# Mutating a minibinder against a YD repeat-containing protein

A valine on a loop of the target, a YD repeat-containing protein from Pseudomonadota, sits among several hydrophobic side chains of a 76-residue minibinder. All structures and binding effects here are computed, not measured in a laboratory.

Target, possibly one domain of the protein: MSPRFFLSYTGVRLPLQLVEELPEATLRNRNTWFRAEYDAQGALIRVEKIVYGEVEMTHRYTYDSELRLQEAIVTFADEEPQIMRFSEASA

Starting binder: MKELVFEKLREEVPNAEILKVLKDDEYSLEFLALIEGKEYRVNVEYEVDNDGRYWADMRFARVGASAHELFGRTYL

Folding the sequences together gives this model.
Amino acid sequence: MSPRFFLSYTGVRLPLQLVEELPEATLRNRNTWFRAEYDAQGALIRVEKIVYGEVEMTHRYTYDSELRLQEAIVTFADEEPQIMRFSEASA
Amino acid sequence: MKELVFEKLREEVPNAEILKVLKDDEYSLEFLALIEGKEYRVNVEYEVDNDGRYWADMRFARVGASAHELFGRTYL
């Protein structure tokens, strides 16, 4: 699917809740914006924060069969990835 | 600038309690907060957009952990 672009996100929990969608043609007018990629089901699977043309932060999301967030991999530029796993309902 | 950050944090995370400010300078802020009974170390980095307005990017890690698990961003 084609990527979508956003100005920001809201809330504090993952996956990021992207807001203020931007037309691609307007990105050259900004120093900071977000690039979002979606899977075939429309779920958000990758977010990149772009600052002055470089990726500052990347989120990658994996979902379980019930479309609940299972894993997030958060990578800041030049740092090792941080992996967060979200437990399913415990027995 | 920290007062605005705290105001915006409480709007997005009700009942967040600011426990202690650890660093406060022109480009960043670090503080301890209690959120839903858990203590977090919060690192804030300020960004200025093209028209001079400020954004605060917040990363939250449980005290004692290196990994961040909550991520905020708000217009100041």

Each variant is made from, and compared with, the parent sequence, meaning the best design so far. Mutations are always in the binder.

## E12T and E47S

Problem: Binder Glu12, in the helix, grazes target residues Thr10 to Val12. Binder Glu47 forms a salt bridge with target Lys49, near target Glu56. Tighter or looser binding after E12T and E47S?

Solution: Much looser, by prediction, with no reliable binding pose. The lost salt bridge may matter, but neither mutation is tested alone.

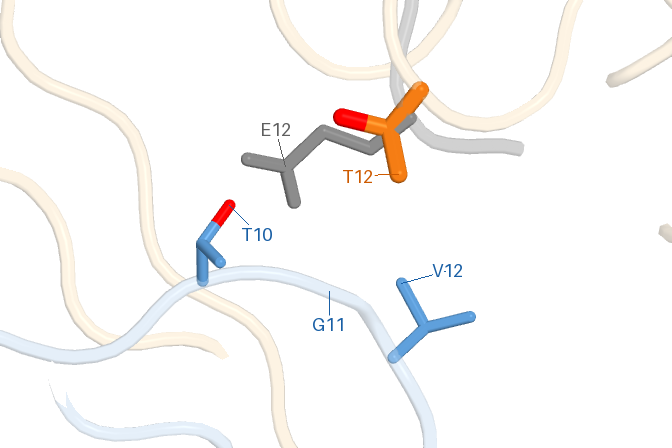
E12T beside target Thr10, Gly11 and Val12, with the old side chain gray, the new one orange and target residues blue. Each close-up shows one of several predicted models, with close polar atoms joined by dashes; a bond that most other predictions lack is treated as absent in the text.

## R73S

Problem: Binder Arg73, on the last strand, hydrogen-bonds to target Ser8 and lies against Tyr9 and Phe34, near the like-charged Lys49. Is R73S affinity-enhancing, affinity-reducing or affinity-neutral?

Solution: Predicted to be affinity-reducing, with an uncertain pose. Serine is probably too short to cover the aromatic rings.

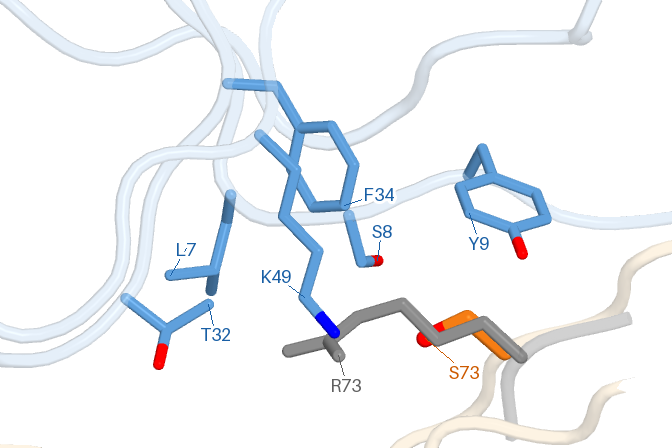
R73S with target Ser8, Tyr9, Phe34 and Lys49.

## E36A and F71E

Problem: Binder Glu36, in a loop, pairs with target Arg13. Binder Phe71 nestles among target Leu14, His59, Val74 and Phe76, its backbone hydrogen-bonded to that of target Val12. How is binding affected by E36A and F71E?

Solution: Very negatively in the model, which settles on no pose. Losing a salt bridge and putting charge in a largely hydrophobic pocket could both contribute.

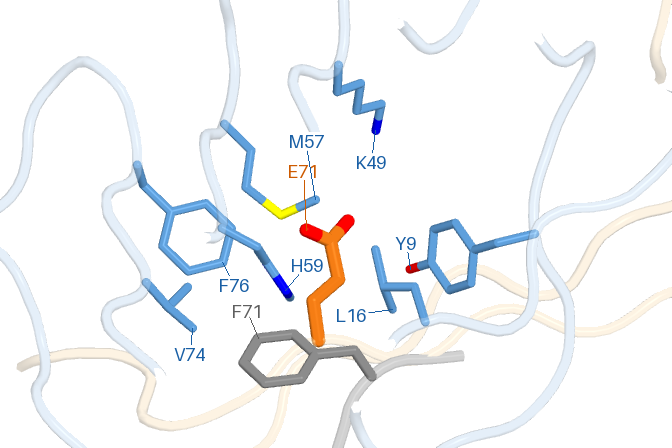
F71E with target His59, Val74 and Phe76.

## V13K

Problem: Binder Val13, in a loop, rests against target Val12. Is V13K predicted to improve on the parent sequence?

Solution: No, it is a step backward. Lysine still touches the valine and binder Glu12 moves closer, but binder Trp55 loses target Leu7 and other contacts shift. A charged side chain probably suits this nonpolar spot less well.

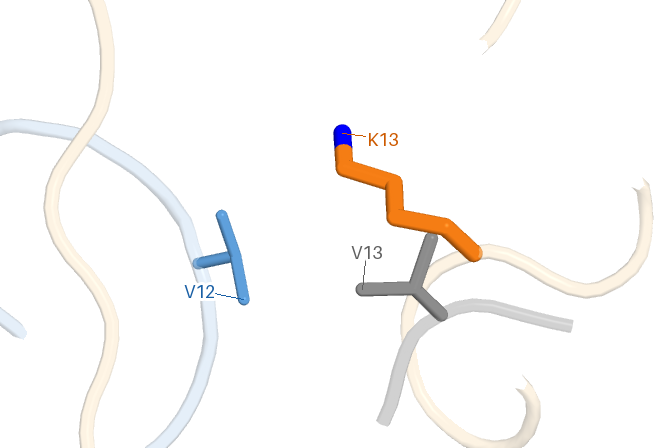
V13K with target Val12.

## A67P

Problem: Binder Ala67, in a loop, touches target Gln82. Does A67P weaken or strengthen binding?

Solution: It weakens predicted binding and leaves the pose uncertain. Proline's rigid ring may distort the loop, where binder His68 makes a backbone hydrogen bond to target Gln82.

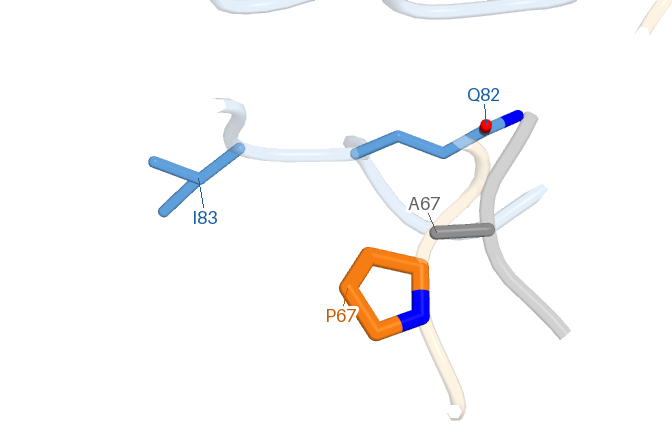
A67P with target Gln82 and Ile83.

## R73Q

Problem: Binder Arg73 spans target Ser8, Tyr9 and Phe34. Can R73Q be regarded as beneficial for engaging the target?

Solution: No, it is computed to be detrimental, with no dependable pose. Glutamine removes the positive charge near target Lys49, but probably offers the rings too little surface.

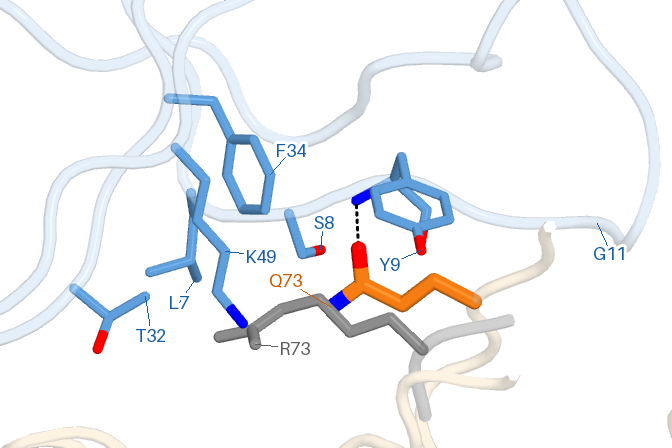
R73Q with target Ser8, Tyr9, Phe34 and Lys49.

## E69Y and F71L

Problem: Binder Glu69 brushes target Met84, and binder Phe71 fills the pocket by target Phe76. Tighter or looser after E69Y and F71L?

Solution: Far looser in the prediction, and the pose is unresolved. Leucine may underfill the pocket, though the added tyrosine could also be responsible.

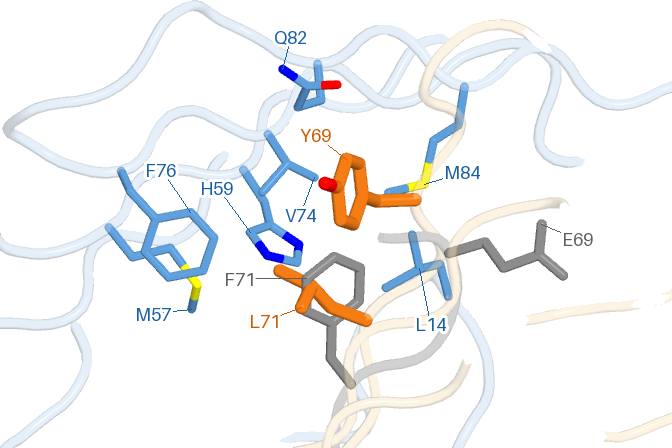
F71L and E69Y with target Leu14, His59, Phe76 and Met84.

## N50S and R73Y

Problem: Binder Asn50, in a loop, hydrogen-bonds to the backbone of target Asn29 and touches Arg30. Binder Arg73 covers target Tyr9 and Phe34. How would you categorise N50S with R73Y?

Solution: Affinity-reducing, as modelled. With no trustworthy pose, contacts cannot say whether one mutation or the combination is responsible.

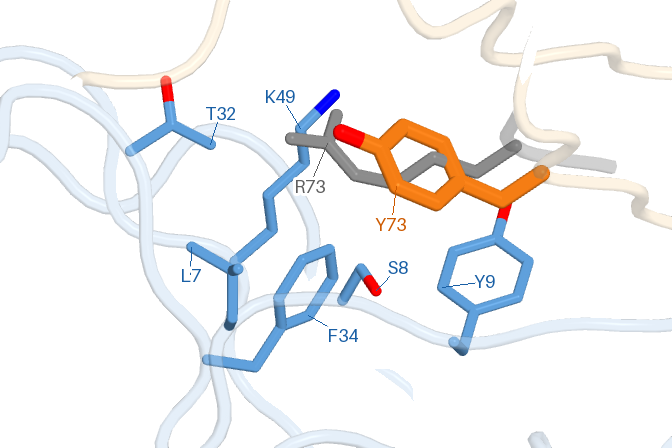
R73Y with target Ser8, Tyr9, Phe34 and Lys49.

## A67E and F71Y

Problem: Binder Ala67 meets target Gln82, and binder Phe71 occupies the hydrophobic pocket. How is binding affected by A67E and F71Y?

Solution: Predicted binding suffers greatly, and no clear pose emerges. The new charge and the new hydroxyl arrive together, so their effects cannot be separated here.

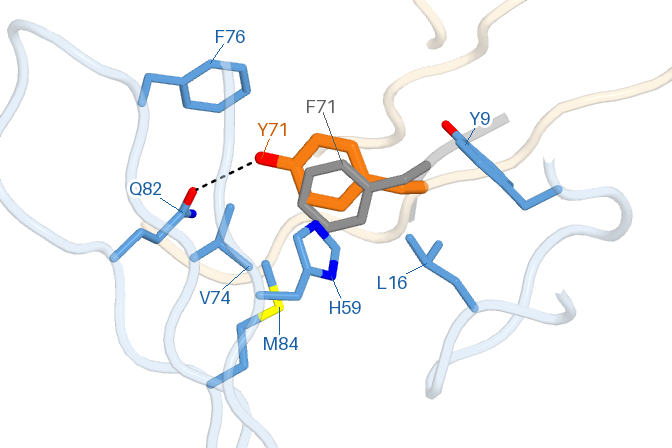
F71Y with target Tyr9, His59, Val74 and Phe76.

## L70G

Problem: Binder Leu70, on the last strand, leans on target Val12. Is L70G predicted to be an improvement?

Solution: No, a large step backward, without a credible pose. Glycine removes a hydrophobic contact and may loosen the strand that carries binder Phe71.

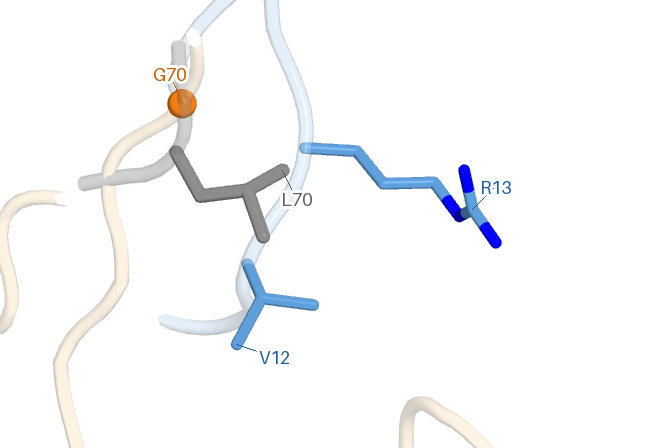
L70G with target Val12 and Arg13.

## N50S

Problem: Binder Asn50 contacts target Asn29 and Arg30. Does N50S alone weaken or strengthen binding?

Solution: It strengthens predicted binding, and the variant becomes the parent sequence. Ser50 hydrogen-bonds with target Asn31 instead, while binder Glu69 reaches target Met84 and binder Leu70 reaches target Arg13. The shorter side chain may let the loop seat better.

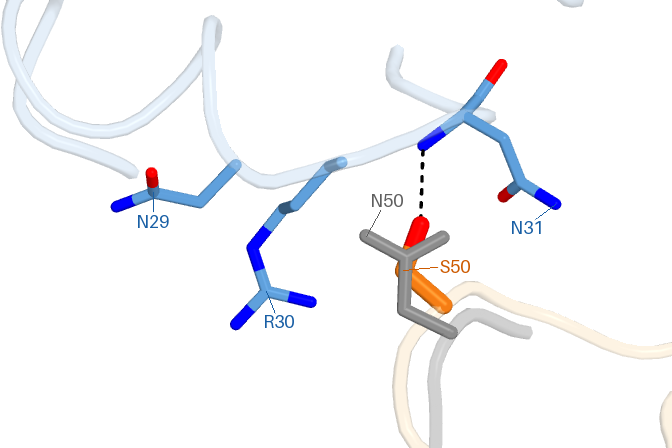
N50S with target Asn29, Arg30 and Asn31.

## E12L and A67N

Problem: In this parent, binder Glu12 hydrogen-bonds to target Thr10 and Gly11, and binder Ala67 only skims target Gln82. Are E12L and A67N beneficial?

Solution: Yes, the pair is predicted to be beneficial, and both are carried forward. Leu12 settles against target Val12 and Asn67 against target Gln82, although the Met84 contact goes. Closer packing at either site could explain the gain.

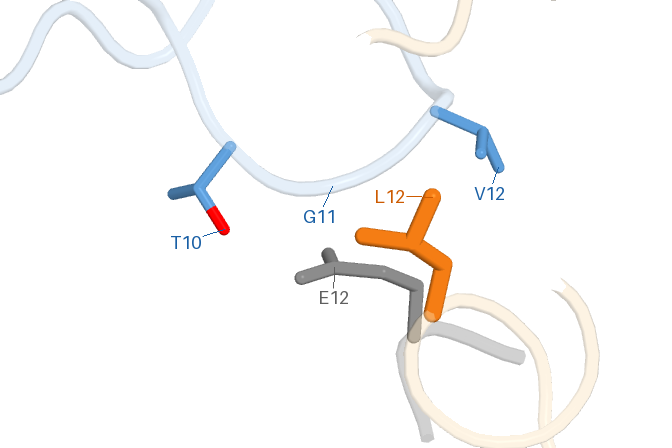
E12L with target Thr10, Gly11 and Val12.

## E36F and F71L

Problem: Binder Glu36 pairs with target Arg13, and binder Phe71 sits in its pocket. Tighter or looser after E36F and F71L?

Solution: Much looser, by computation, with no definite pose. Removing the salt bridge, shrinking the pocket residue or both may be the cause.

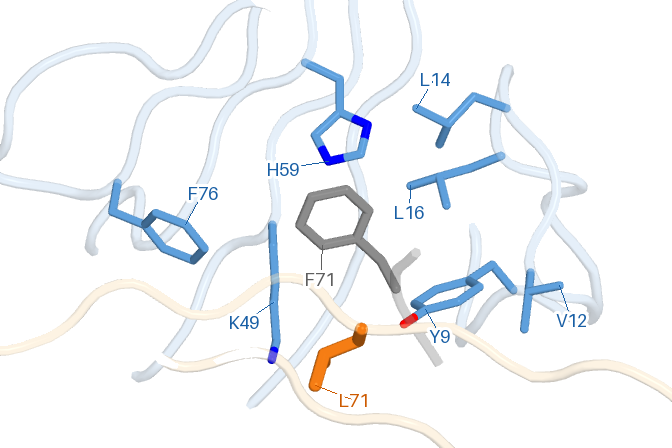
F71L with target Val12, Leu14, His59 and Phe76.

## F71Y

Problem: Binder Phe71 touches target Leu14, His59, Val74 and Phe76. Does F71Y alone enhance affinity, reduce it or leave it unchanged?

Solution: It is about affinity-neutral in the model, so the parent keeps phenylalanine. Tyrosine retains those contacts and the backbone bond, and adds target Tyr9 and Met57. The pocket apparently tolerates a hydroxyl. This casts suspicion on A67E in the earlier pair, although the parent has since changed.

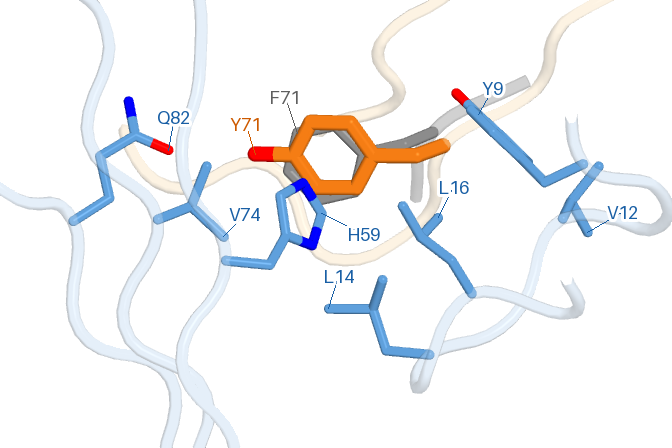
F71Y with target Tyr9, Leu14, His59 and Val74.

## E36W

Problem: Binder Glu36 forms the salt bridge to target Arg13. How is binding affected by E36W?

Solution: Very negatively, the prediction says, and the pose becomes unreliable. Tryptophan adds bulk and cannot balance the arginine's charge. Every variant lacking Glu36 fares much worse, which suggests that the salt bridge matters.

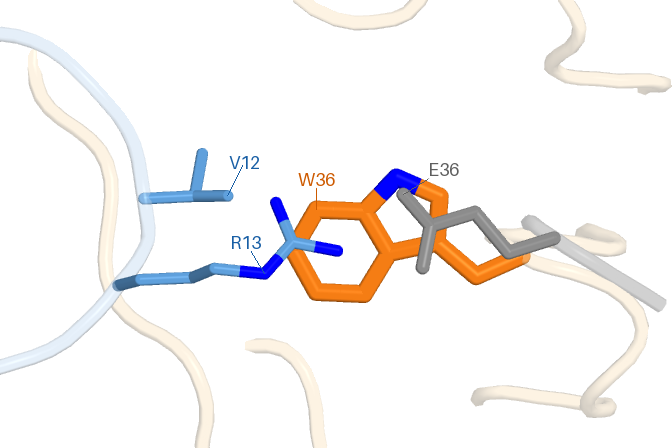
E36W laid onto the parent's pose, with target Val12 and Arg13.

## D51E and R73Y

Problem: Binder Asp51, in a loop, forms a salt bridge with target Arg30. Binder Arg73 contacts target Ser8, Tyr9 and Phe34, near Lys49. Are D51E and R73Y predicted to improve on the parent?

Solution: Yes, an improvement, and both are kept. Glu51 makes no lasting target contact, while Tyr73 lies against target Ser8, Tyr9, Phe34 and Lys49. Its ring plausibly preserves broad coverage without charge repulsion. Neither mutation is isolated, however, and R73Y with N50S fared worse earlier, so any benefit seems to depend on context.

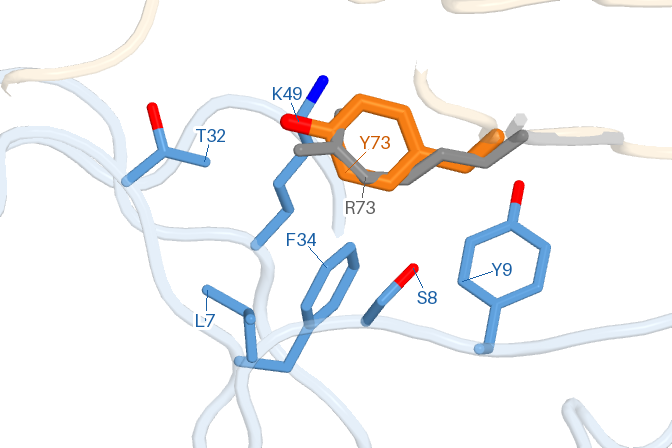
R73Y with target Ser8, Tyr9, Phe34 and Lys49.

## Y75R

Problem: Binder Tyr75, near the end of the last strand, makes glancing contact with target Leu7. Does Y75R weaken or strengthen binding?

Solution: It strengthens modelled binding and is carried forward. Arg75 has no persistent target contact, so the contacts do not explain the gain.

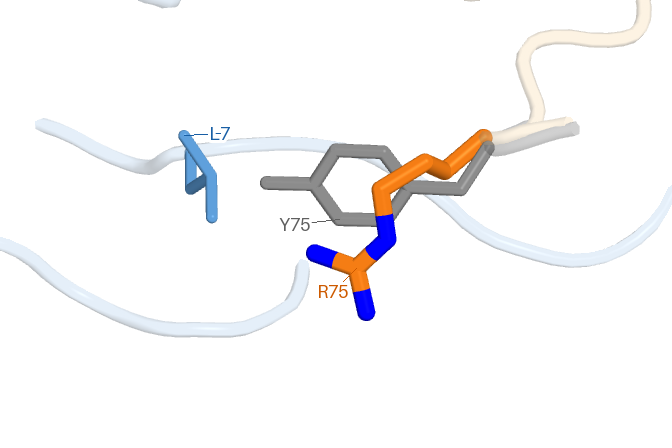
Y75R with target Leu7.

## What this target wants from a binder

The best design carries E12L, N50S, D51E, A67N, R73Y and Y75R. It is predicted to bind far better than the start, with a confidently modelled interface.

Final binder: MKELVFEKLRELVPNAEILKVLKDDEYSLEFLALIEGKEYRVNVEYEVDSEGRYWADMRFARVGASNHELFGYTRL

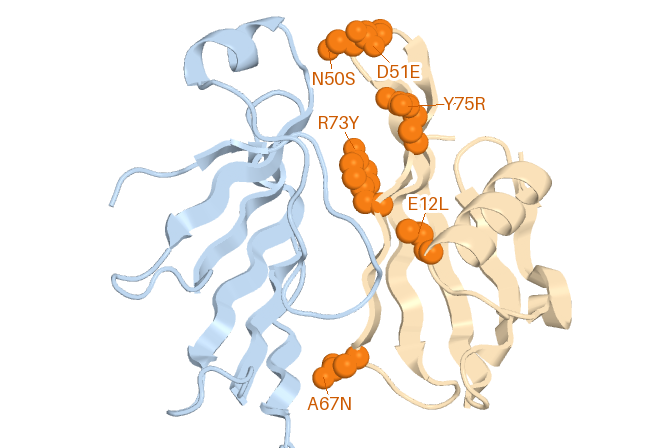
The final complex, with the target pale blue, the binder pale orange and side chains that differ from the start as orange spheres.

The predictions favor a binder strand that runs along the target loop from Ser8 to Leu14, held by backbone hydrogen bonds. Binder position 71 suits an aromatic ring, phenylalanine or tyrosine, in the pocket lined by target Leu14, His59, Val74 and Phe76. Position 73 suits a large side chain across target Tyr9 and Phe34: arginine or, in the final context, tyrosine. Target Val12 is best surrounded by hydrophobic groups, here binder Leu12, Val13, Phe60 and Leu70.

Around this core, the predictions favor binder Glu36 opposite target Arg13 and a small polar serine at binder position 50 by target Asn31. Binder Glu47 and Asp57 keep their salt bridges to target Lys49, though neither is tested alone.

The single mutations to avoid in these models are lysine at binder position 13, tryptophan at 36, proline at 67, glycine at 70, and serine or glutamine at 73. Leucine and glutamate at 71 also look unfavorable, but appear only alongside other mutations.